Q: The target is an HxlR-family transcriptional regulator from Bacillales, or possibly one domain of it: MKFEPDLCRVEDALNIIVGKWKPIILLHLLQAGTQRFSELKSHMPGITQKMLTKQLRELEEEDIVVRKVYAQVPPKVEYSITEYGRTLEPILHAMHEWGTKHQAHREQKERNTKTILE

The starting design is a 69-residue minibinder: PSPAERIALALFTAVRELGGFDPTDDEQFSDFRDYAVITVAYVLPDEPLTDDEDAELDAYIDQLRRAAQ

Structure prediction before any mutation:
Amino acid sequence: MKFEPDLCRVEDALNIIVGKWKPIILLHLLQAGTQRFSELKSHMPGITQKMLTKQLRELEEEDIVVRKVYAQVPPKVEYSITEYGRTLEPILHAMHEWGTKHQAHREQKERNTKTILE
Amino acid sequence: PSPAERIALALFTAVRELGGFDPTDDEQFSDFRDYAVITVAYVLPDEPLTDDEDAELDAYIDQLRRAAQ
Repeated sequence: MKFEPDLCRVEDALNIIVGKWKPIILLHLLQAGTQRFSELKSHMPGITQKMLTKQLRELEEEDIVVRKVYAQVPPKVEYSITEYGRTLEPILHAMHEWGTKHQAHREQKERNTKTILE
Repeated sequence: PSPAERIALALFTAVRELGGFDPTDDEQFSDFRDYAVITVAYVLPDEPLTDDEDAELDAYIDQLRRAAQ
């Protein structure tokens, strides 16, 4: 595949998943499946109710997450990743793998610096 | 009451009038809280609640539960 910066759609993908919370939300939905709002919030210490509703609404708007409201008393609200949203899974895994490698690289570089100075 | 609290009260009242809602049941009440919080966010999209307003809404929803017991 020929990669050219002017024709690259990487910016479009980043605009969808940029930020701390959207990748984390998607990884939870991929791992655990369908979740209630309160269940998602409990897994993400430090996220506010305002931030979680905003993030989920944006993901829903992009057809990455689906919100289902079940007709029962009281209504039950659940969130799931869509089939389209699942296409992000290999991307998120690759980002995680690279982040792990980079952290190991940084730690090795730090150890090598300390060894030279000893 | 705040606009968010008015919405929560209206939803609580409507859901109770349908029958079959037991607000003393932890699971059912948790479902109601989720529904109320999400509904507030969709109805008031241009003025999202501050952290303090979120806490006040949560406390108000707890008051609705207690008043129904």

Where do they meet?

A: The binder's second helix lies across the target's Arg36, Phe37 and Ser38 and reaches toward Thr53, Arg57 and Arg67. Several binder side chains gather around a target loop containing Val73, Pro74 and Pro75, while the third helix meets the target's Gln49 and Lys50. All structures and outcomes here are predictions from assessing modelled interfaces, not measurements. Each step is compared with the best design so far, called the reference.

Q: In the binder's second helix, Asp31 forms a salt bridge with the target's Arg36 and rests against Lys76. What does D31L do?

A: It ranks far worse, and the model cannot place the binder reliably. Leucine can neither pair with nor hydrogen-bond to arginine, so this spot probably needs a polar side chain.

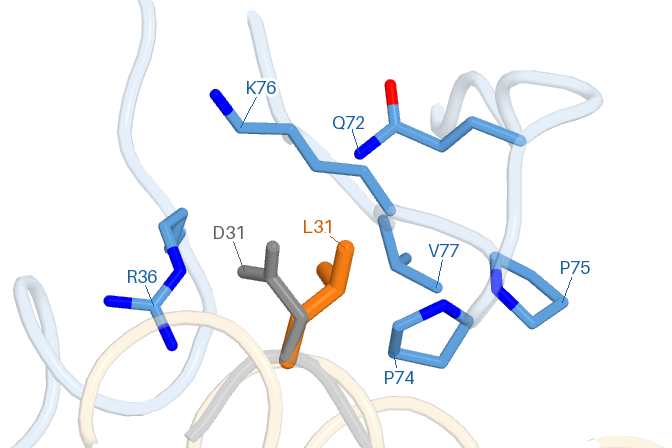
D31L is overlaid on the reference pose near target Arg36 and Lys76, with the old side chain gray, the new one orange and target residues blue. Each close-up shows one of several predicted models, with close polar atoms joined by dashes; some don't hold up in repeat predictions, and the text doesn't count them.

Q: A turn along, Asp34 pairs with the target's Arg36, hydrogen-bonds to Ser38's side chain and backbone, and touches Phe37. What about D34R?

A: Computed binding drops sharply, leaving no dependable pose. Arginine likely repels the target's Arg36 and cannot accept the hydrogen bonds that aspartate does.

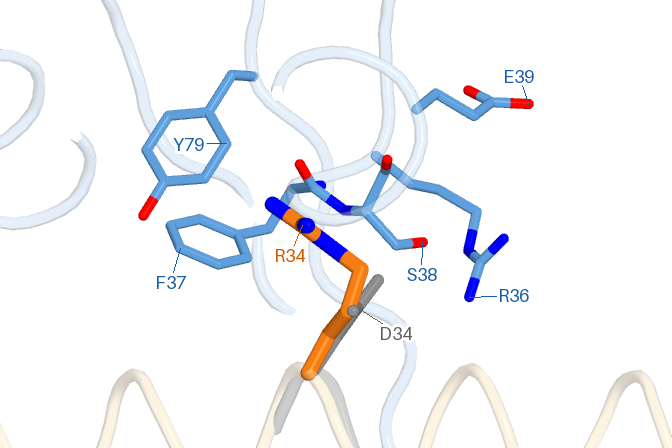
D34R is overlaid on the reference pose beside target Arg36, Phe37 and Ser38.

Q: Ala41, on the same helix, sits against the target's Thr53, and its backbone hydrogen-bonds to Arg57. How does A41K fare?

A: The binder is much less likely to bind, by the model, and its placement is uncertain. There may be little room for a long side chain, especially a positive one near the target's Arg57.

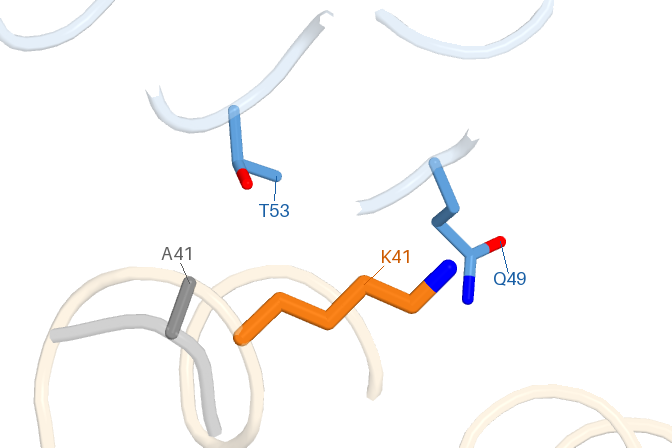
A41K is overlaid on the reference pose near target Gln49 and Thr53.

Q: D31N+D34E changes both aspartates that pair with the target's Arg36. What happens?

A: It ranks worse. Asn31 hydrogen-bonds to Arg36, and Glu34 retains the salt bridge and the bonds to Ser38. However, the binder's Ser30 loses its side-chain bond to Arg36, and its Tyr35 leaves the target's Val77. The longer glutamate might shift the helix, but the replacements' effects cannot be separated.

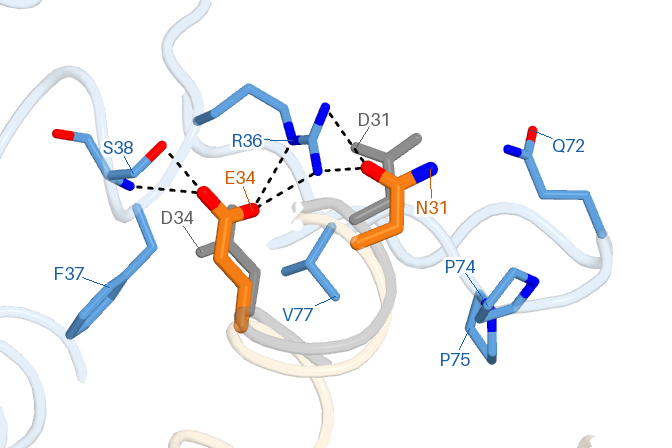
D31N+D34E is shown with target Arg36, Phe37 and Ser38.

Q: Val15, in the first helix, touches the target's Pro74, and Tyr35, in the second, lies against Pro75 and Val77. What comes of V15K+Y35M?

A: The pair is expected to reduce affinity greatly, and no trustworthy pose emerges. Either a charge beside this nonpolar patch or the loss of the aromatic ring could be responsible.

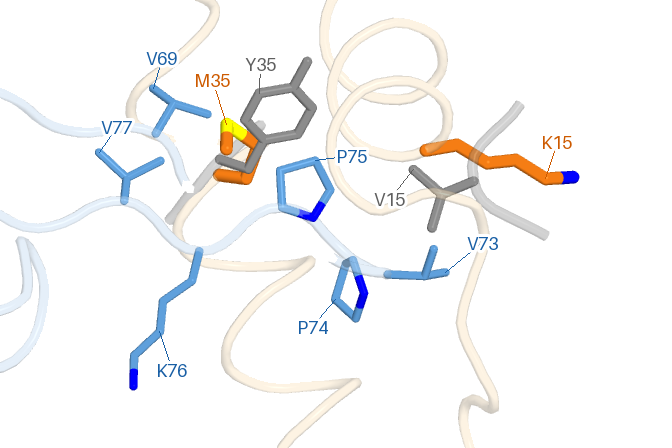
V15K+Y35M is overlaid on the reference pose near target Pro74, Pro75 and Val77.

Q: Leu18, in the first helix, contacts the target's Val73, and Gln28, in the second, contacts Pro74. What about L18Q+Q28S?

A: Computed binding goes down. Gln18 still reaches Val73, but Ser28 only grazes Pro74, and the binder's Tyr35 loses the target's Val77. Thinner nonpolar coverage of the loop is a plausible cause.

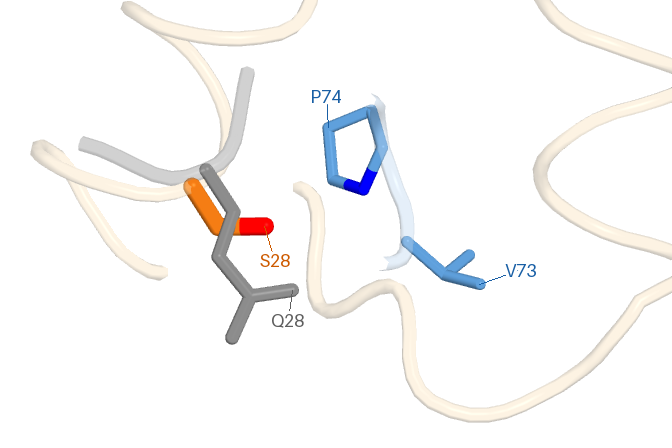
Q28S is shown near target Val73 and Pro74.

Q: Suppose Tyr35, lying on the target's Pro75 and Val77, changes alone, as Y35E?

A: That ranks worse. Glutamate hardly reaches either residue. The binder's Ile38 also loses the target's Tyr79, and its Tyr42 loses Glu60 and Arg67, although its Asp54 gains contacts. The broad ring probably both covers the nonpolar patch and steadies the helix.

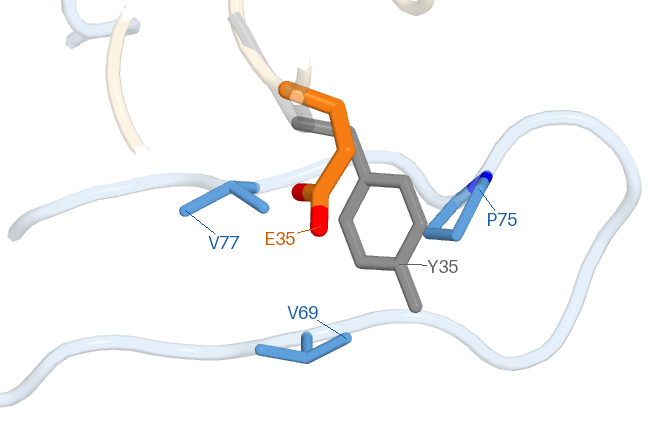
Y35E is shown with target Pro75 and Val77.

Q: In the binder's first loop, Gly19 skims the target's Val73 and Phe21 leans on Pro74. What does G19R+F21L do?

A: By the model, it is less likely to bind. Neither new residue keeps a lasting contact, and the binder's Gln28 leaves Pro74, though its Val15 gains Val73. Aromatic rings stack well on proline, so losing phenylalanine may matter, as may losing glycine's flexibility.

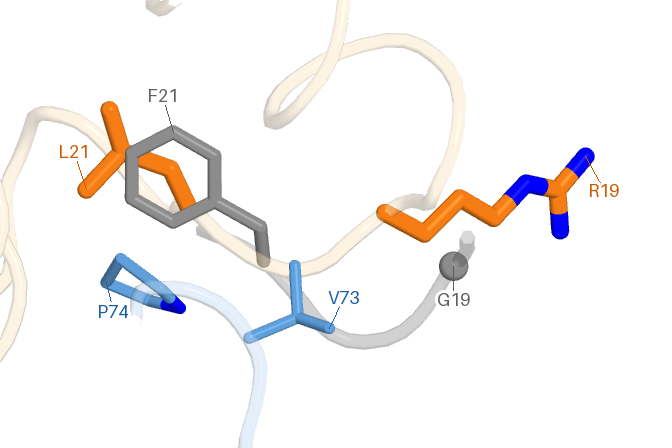
G19R+F21L is shown near target Val73 and Pro74.

Q: G19Y+V37K changes that glycine along with second-helix Val37, which nestles against the target's Phe37 and Gln49. How does it rank?

A: Far worse, without a reliable pose. Lysine may fit poorly against the target's phenylalanine, or tyrosine may distort the binder's loop.

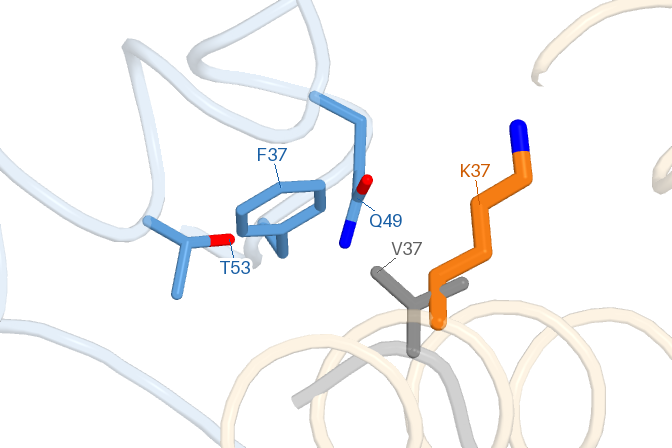
V37K is shown with target Phe37, Gln49 and Thr53.

Q: In the third helix, Asp54 hydrogen-bonds to the target's Gln49 and to the backbone of Lys50. And D54Q?

A: It is expected to reduce affinity. Glutamine touches Gln49 but loses the hydrogen bonds, suggesting that a short carboxylate suits this spot better.

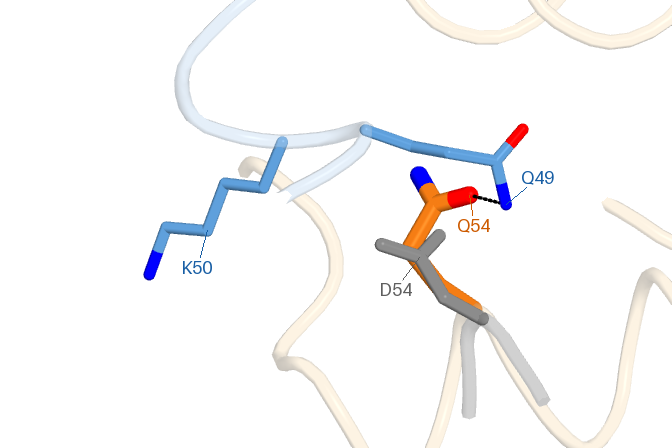
D54Q is shown beside target Gln49 and Lys50.

Q: F21I+Y35L replaces the rings resting on the target's Pro74 and on Pro75 and Val77. What is the result?

A: Computed binding falls. Ile21 scarcely meets Pro74, and Leu35 holds only Pro75. Hydrogen bonds appear elsewhere, but the binder's Gln28, Ile38 and Tyr42 lose contacts. Hydrophobicity alone seems insufficient, and the rings' shape may count.

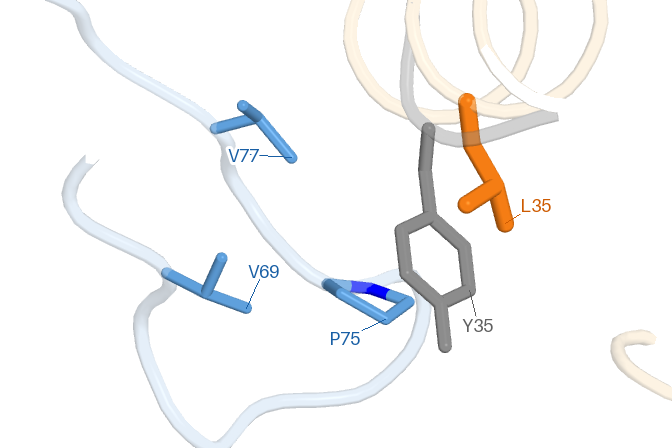
Y35L is shown near target Pro75 and Val77.

Q: What about L18M+Y35M, at the residues covering the target's Val73, Pro75 and Val77?

A: It ranks far worse. Met18 keeps Val73, while Met35 keeps Pro75 but misses Val77. That fits a preference for tyrosine at 35, though such a modest contact change doesn't explain so large a drop.

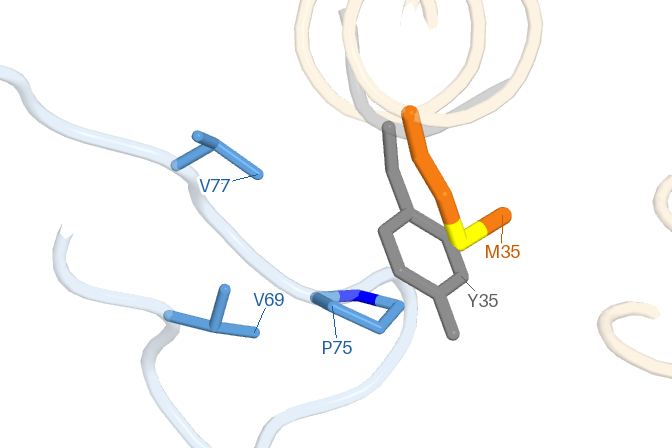
Y35M is shown with target Pro75 and Val77.

Q: Asp58, in the third helix, only brushes the target's Gln49. What does D58H do?

A: The design is less likely to bind, by the model. Histidine both touches and hydrogen-bonds to Gln49, so the contacts don't account for the result. Losing negative charge near a basic surface is one possibility.

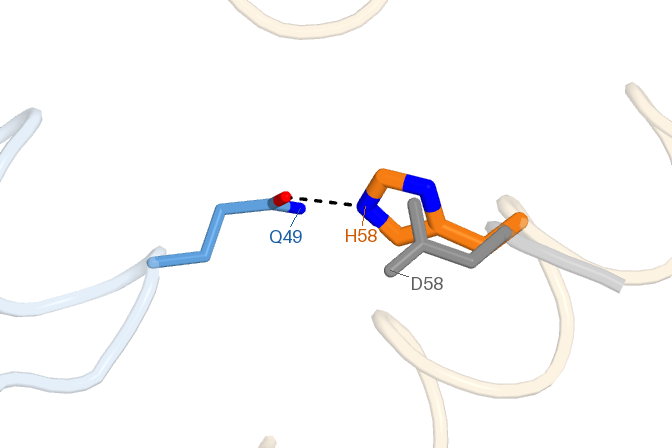
D58H is shown beside target Gln49.

Q: Tyr42, in the second helix, lies against the target's Arg57 and Arg67 and hydrogen-bonds to Glu60. How does Y42D fare?

A: Computed binding goes up, and this becomes the reference. Aspartate gives up the ring's contacts but forms a salt bridge with Arg67. Charge pairing apparently suits this arginine-rich patch better than bulk.

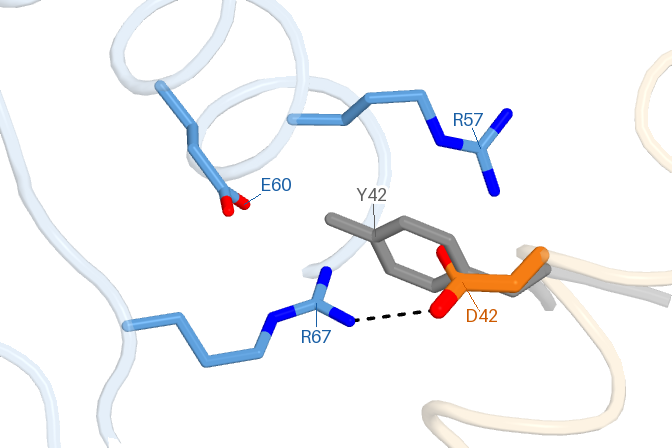
Y42D is shown with target Arg57, Glu60 and Arg67.

Q: Next is D31N+P45E. Asp31 pairs with the target's Arg36 and touches Lys76, while Pro45, in a loop, just grazes Arg57. What happens?

A: It ranks better, so both replacements join Y42D in the reference. Asn31 hydrogen-bonds to Arg36 and stays against Lys76. Glu45 rests on Arg57, though close to the target's similarly charged Glu61. The binder's Asp51 gains a salt bridge with the target's Lys50, while its Asp34 packs less against Ser38. Neither replacement can be credited alone, but position 31 evidently can manage without a charge.

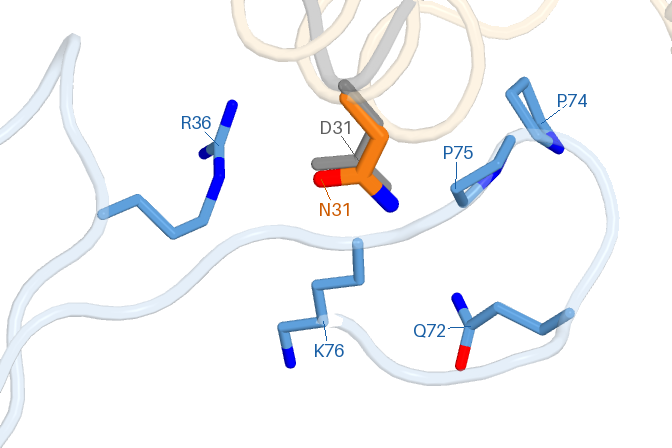
D31N is shown with target Arg36 and Lys76.

Q: The binder's Glu47, in a loop, and Glu56, in the third helix, have no lasting target contact. What about E47N+E56A?

A: Computed binding stays about level, and the reference stands. The new residues also stay clear of the target, which likely explains the indifference.

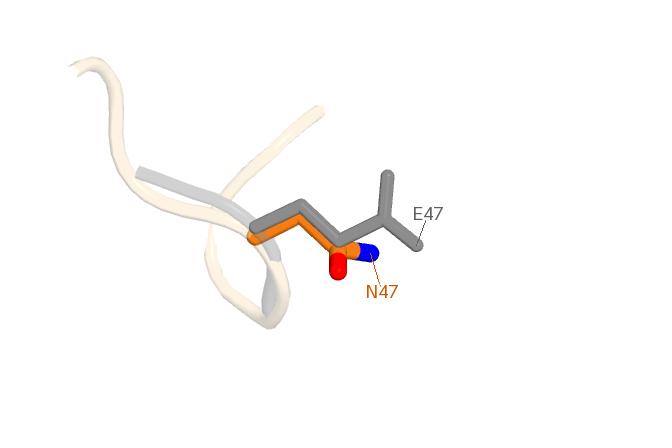
E47N is shown with no target residue close enough to draw.

Q: The binder's Glu45 rests on the target's Arg57, near Glu61. What does reversing its charge with E45K do?

A: It ranks about the same and is not kept. Lysine makes only glancing contact with Arg57. Removing repulsion from Glu61 may offset that loss, or the position may simply contribute little.

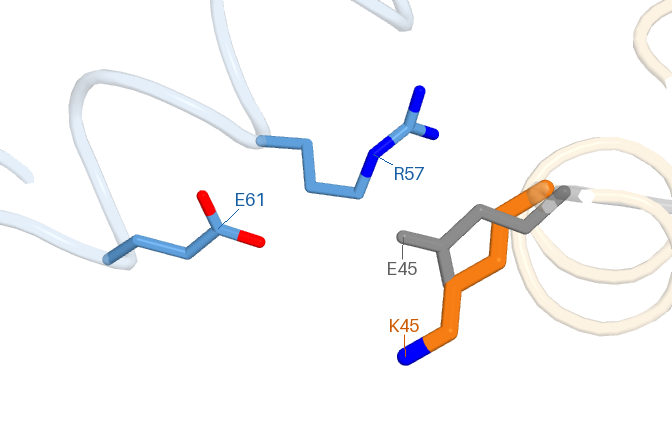
E45K is shown near target Arg57 and Glu61.

Q: And V15M, at the first-helix valine touching the target's Pro74?

A: Expected affinity is essentially unchanged, so valine stays. Methionine spreads across Val73, Pro74 and Pro75, but the binder's Leu18, Tyr35 and Asp54 lose packing against the target's Val73, Val77 and Lys50, respectively. The gains and losses seem to cancel.

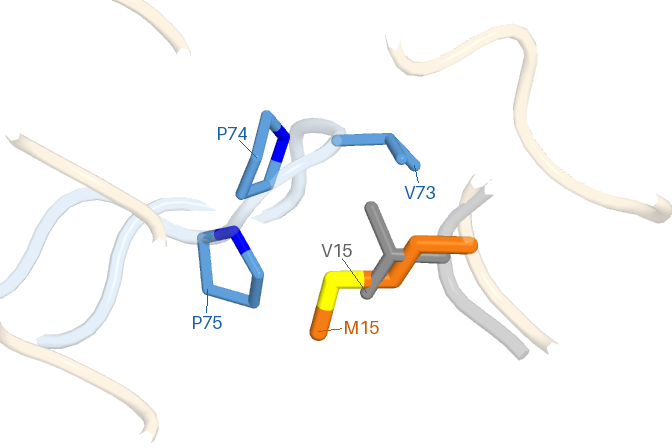
V15M is shown with target Val73, Pro74 and Pro75.

Q: Which design comes out best overall?

A: The one carrying D31N+Y42D+P45E: PSPAERIALALFTAVRELGGFDPTDDEQFSNFRDYAVITVADVLEDEPLTDDEDAELDAYIDQLRRAAQ

It ranks far better than the start and has a confidently predicted interface, in which the binder's Asp42 pairs with both Arg57 and Arg67 of the target.

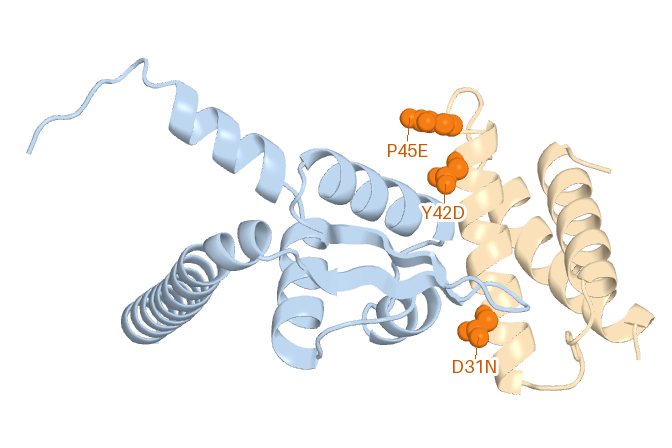
The final complex has the target in pale blue, the binder in pale orange and the side chains changed from the start as orange spheres.

Q: What does this target want from a binder?

A: The predictions favor acidic and polar groups facing its basic residues. On the binder, that means Asp34 at the target's Arg36 and Ser38, a hydrogen-bonding residue at 31, Asp42 at Arg57 and Arg67, and Asp54 at Gln49 and Lys50. Aspartate is also preferred to histidine at 58.

They also favor nonpolar cover for the target's stretch from Val73 to Val77. The binder's Tyr35 has the clearest support, while evidence for Phe21 and Leu18 comes only from paired replacements, and position 15 accepts valine or methionine. In the middle, the designs that rank best keep the binder's Val37 and Ile38 against the target's Phe37 and small Ala41 against Thr53. Binder positions 45, 47 and 56 look tolerant.

The predictions argue against positive residues at 34 and 41, leucine at 31, and giving up the ring at 35. They also suggest judging a replacement by the whole interface, since added contacts at one position need not raise computed binding.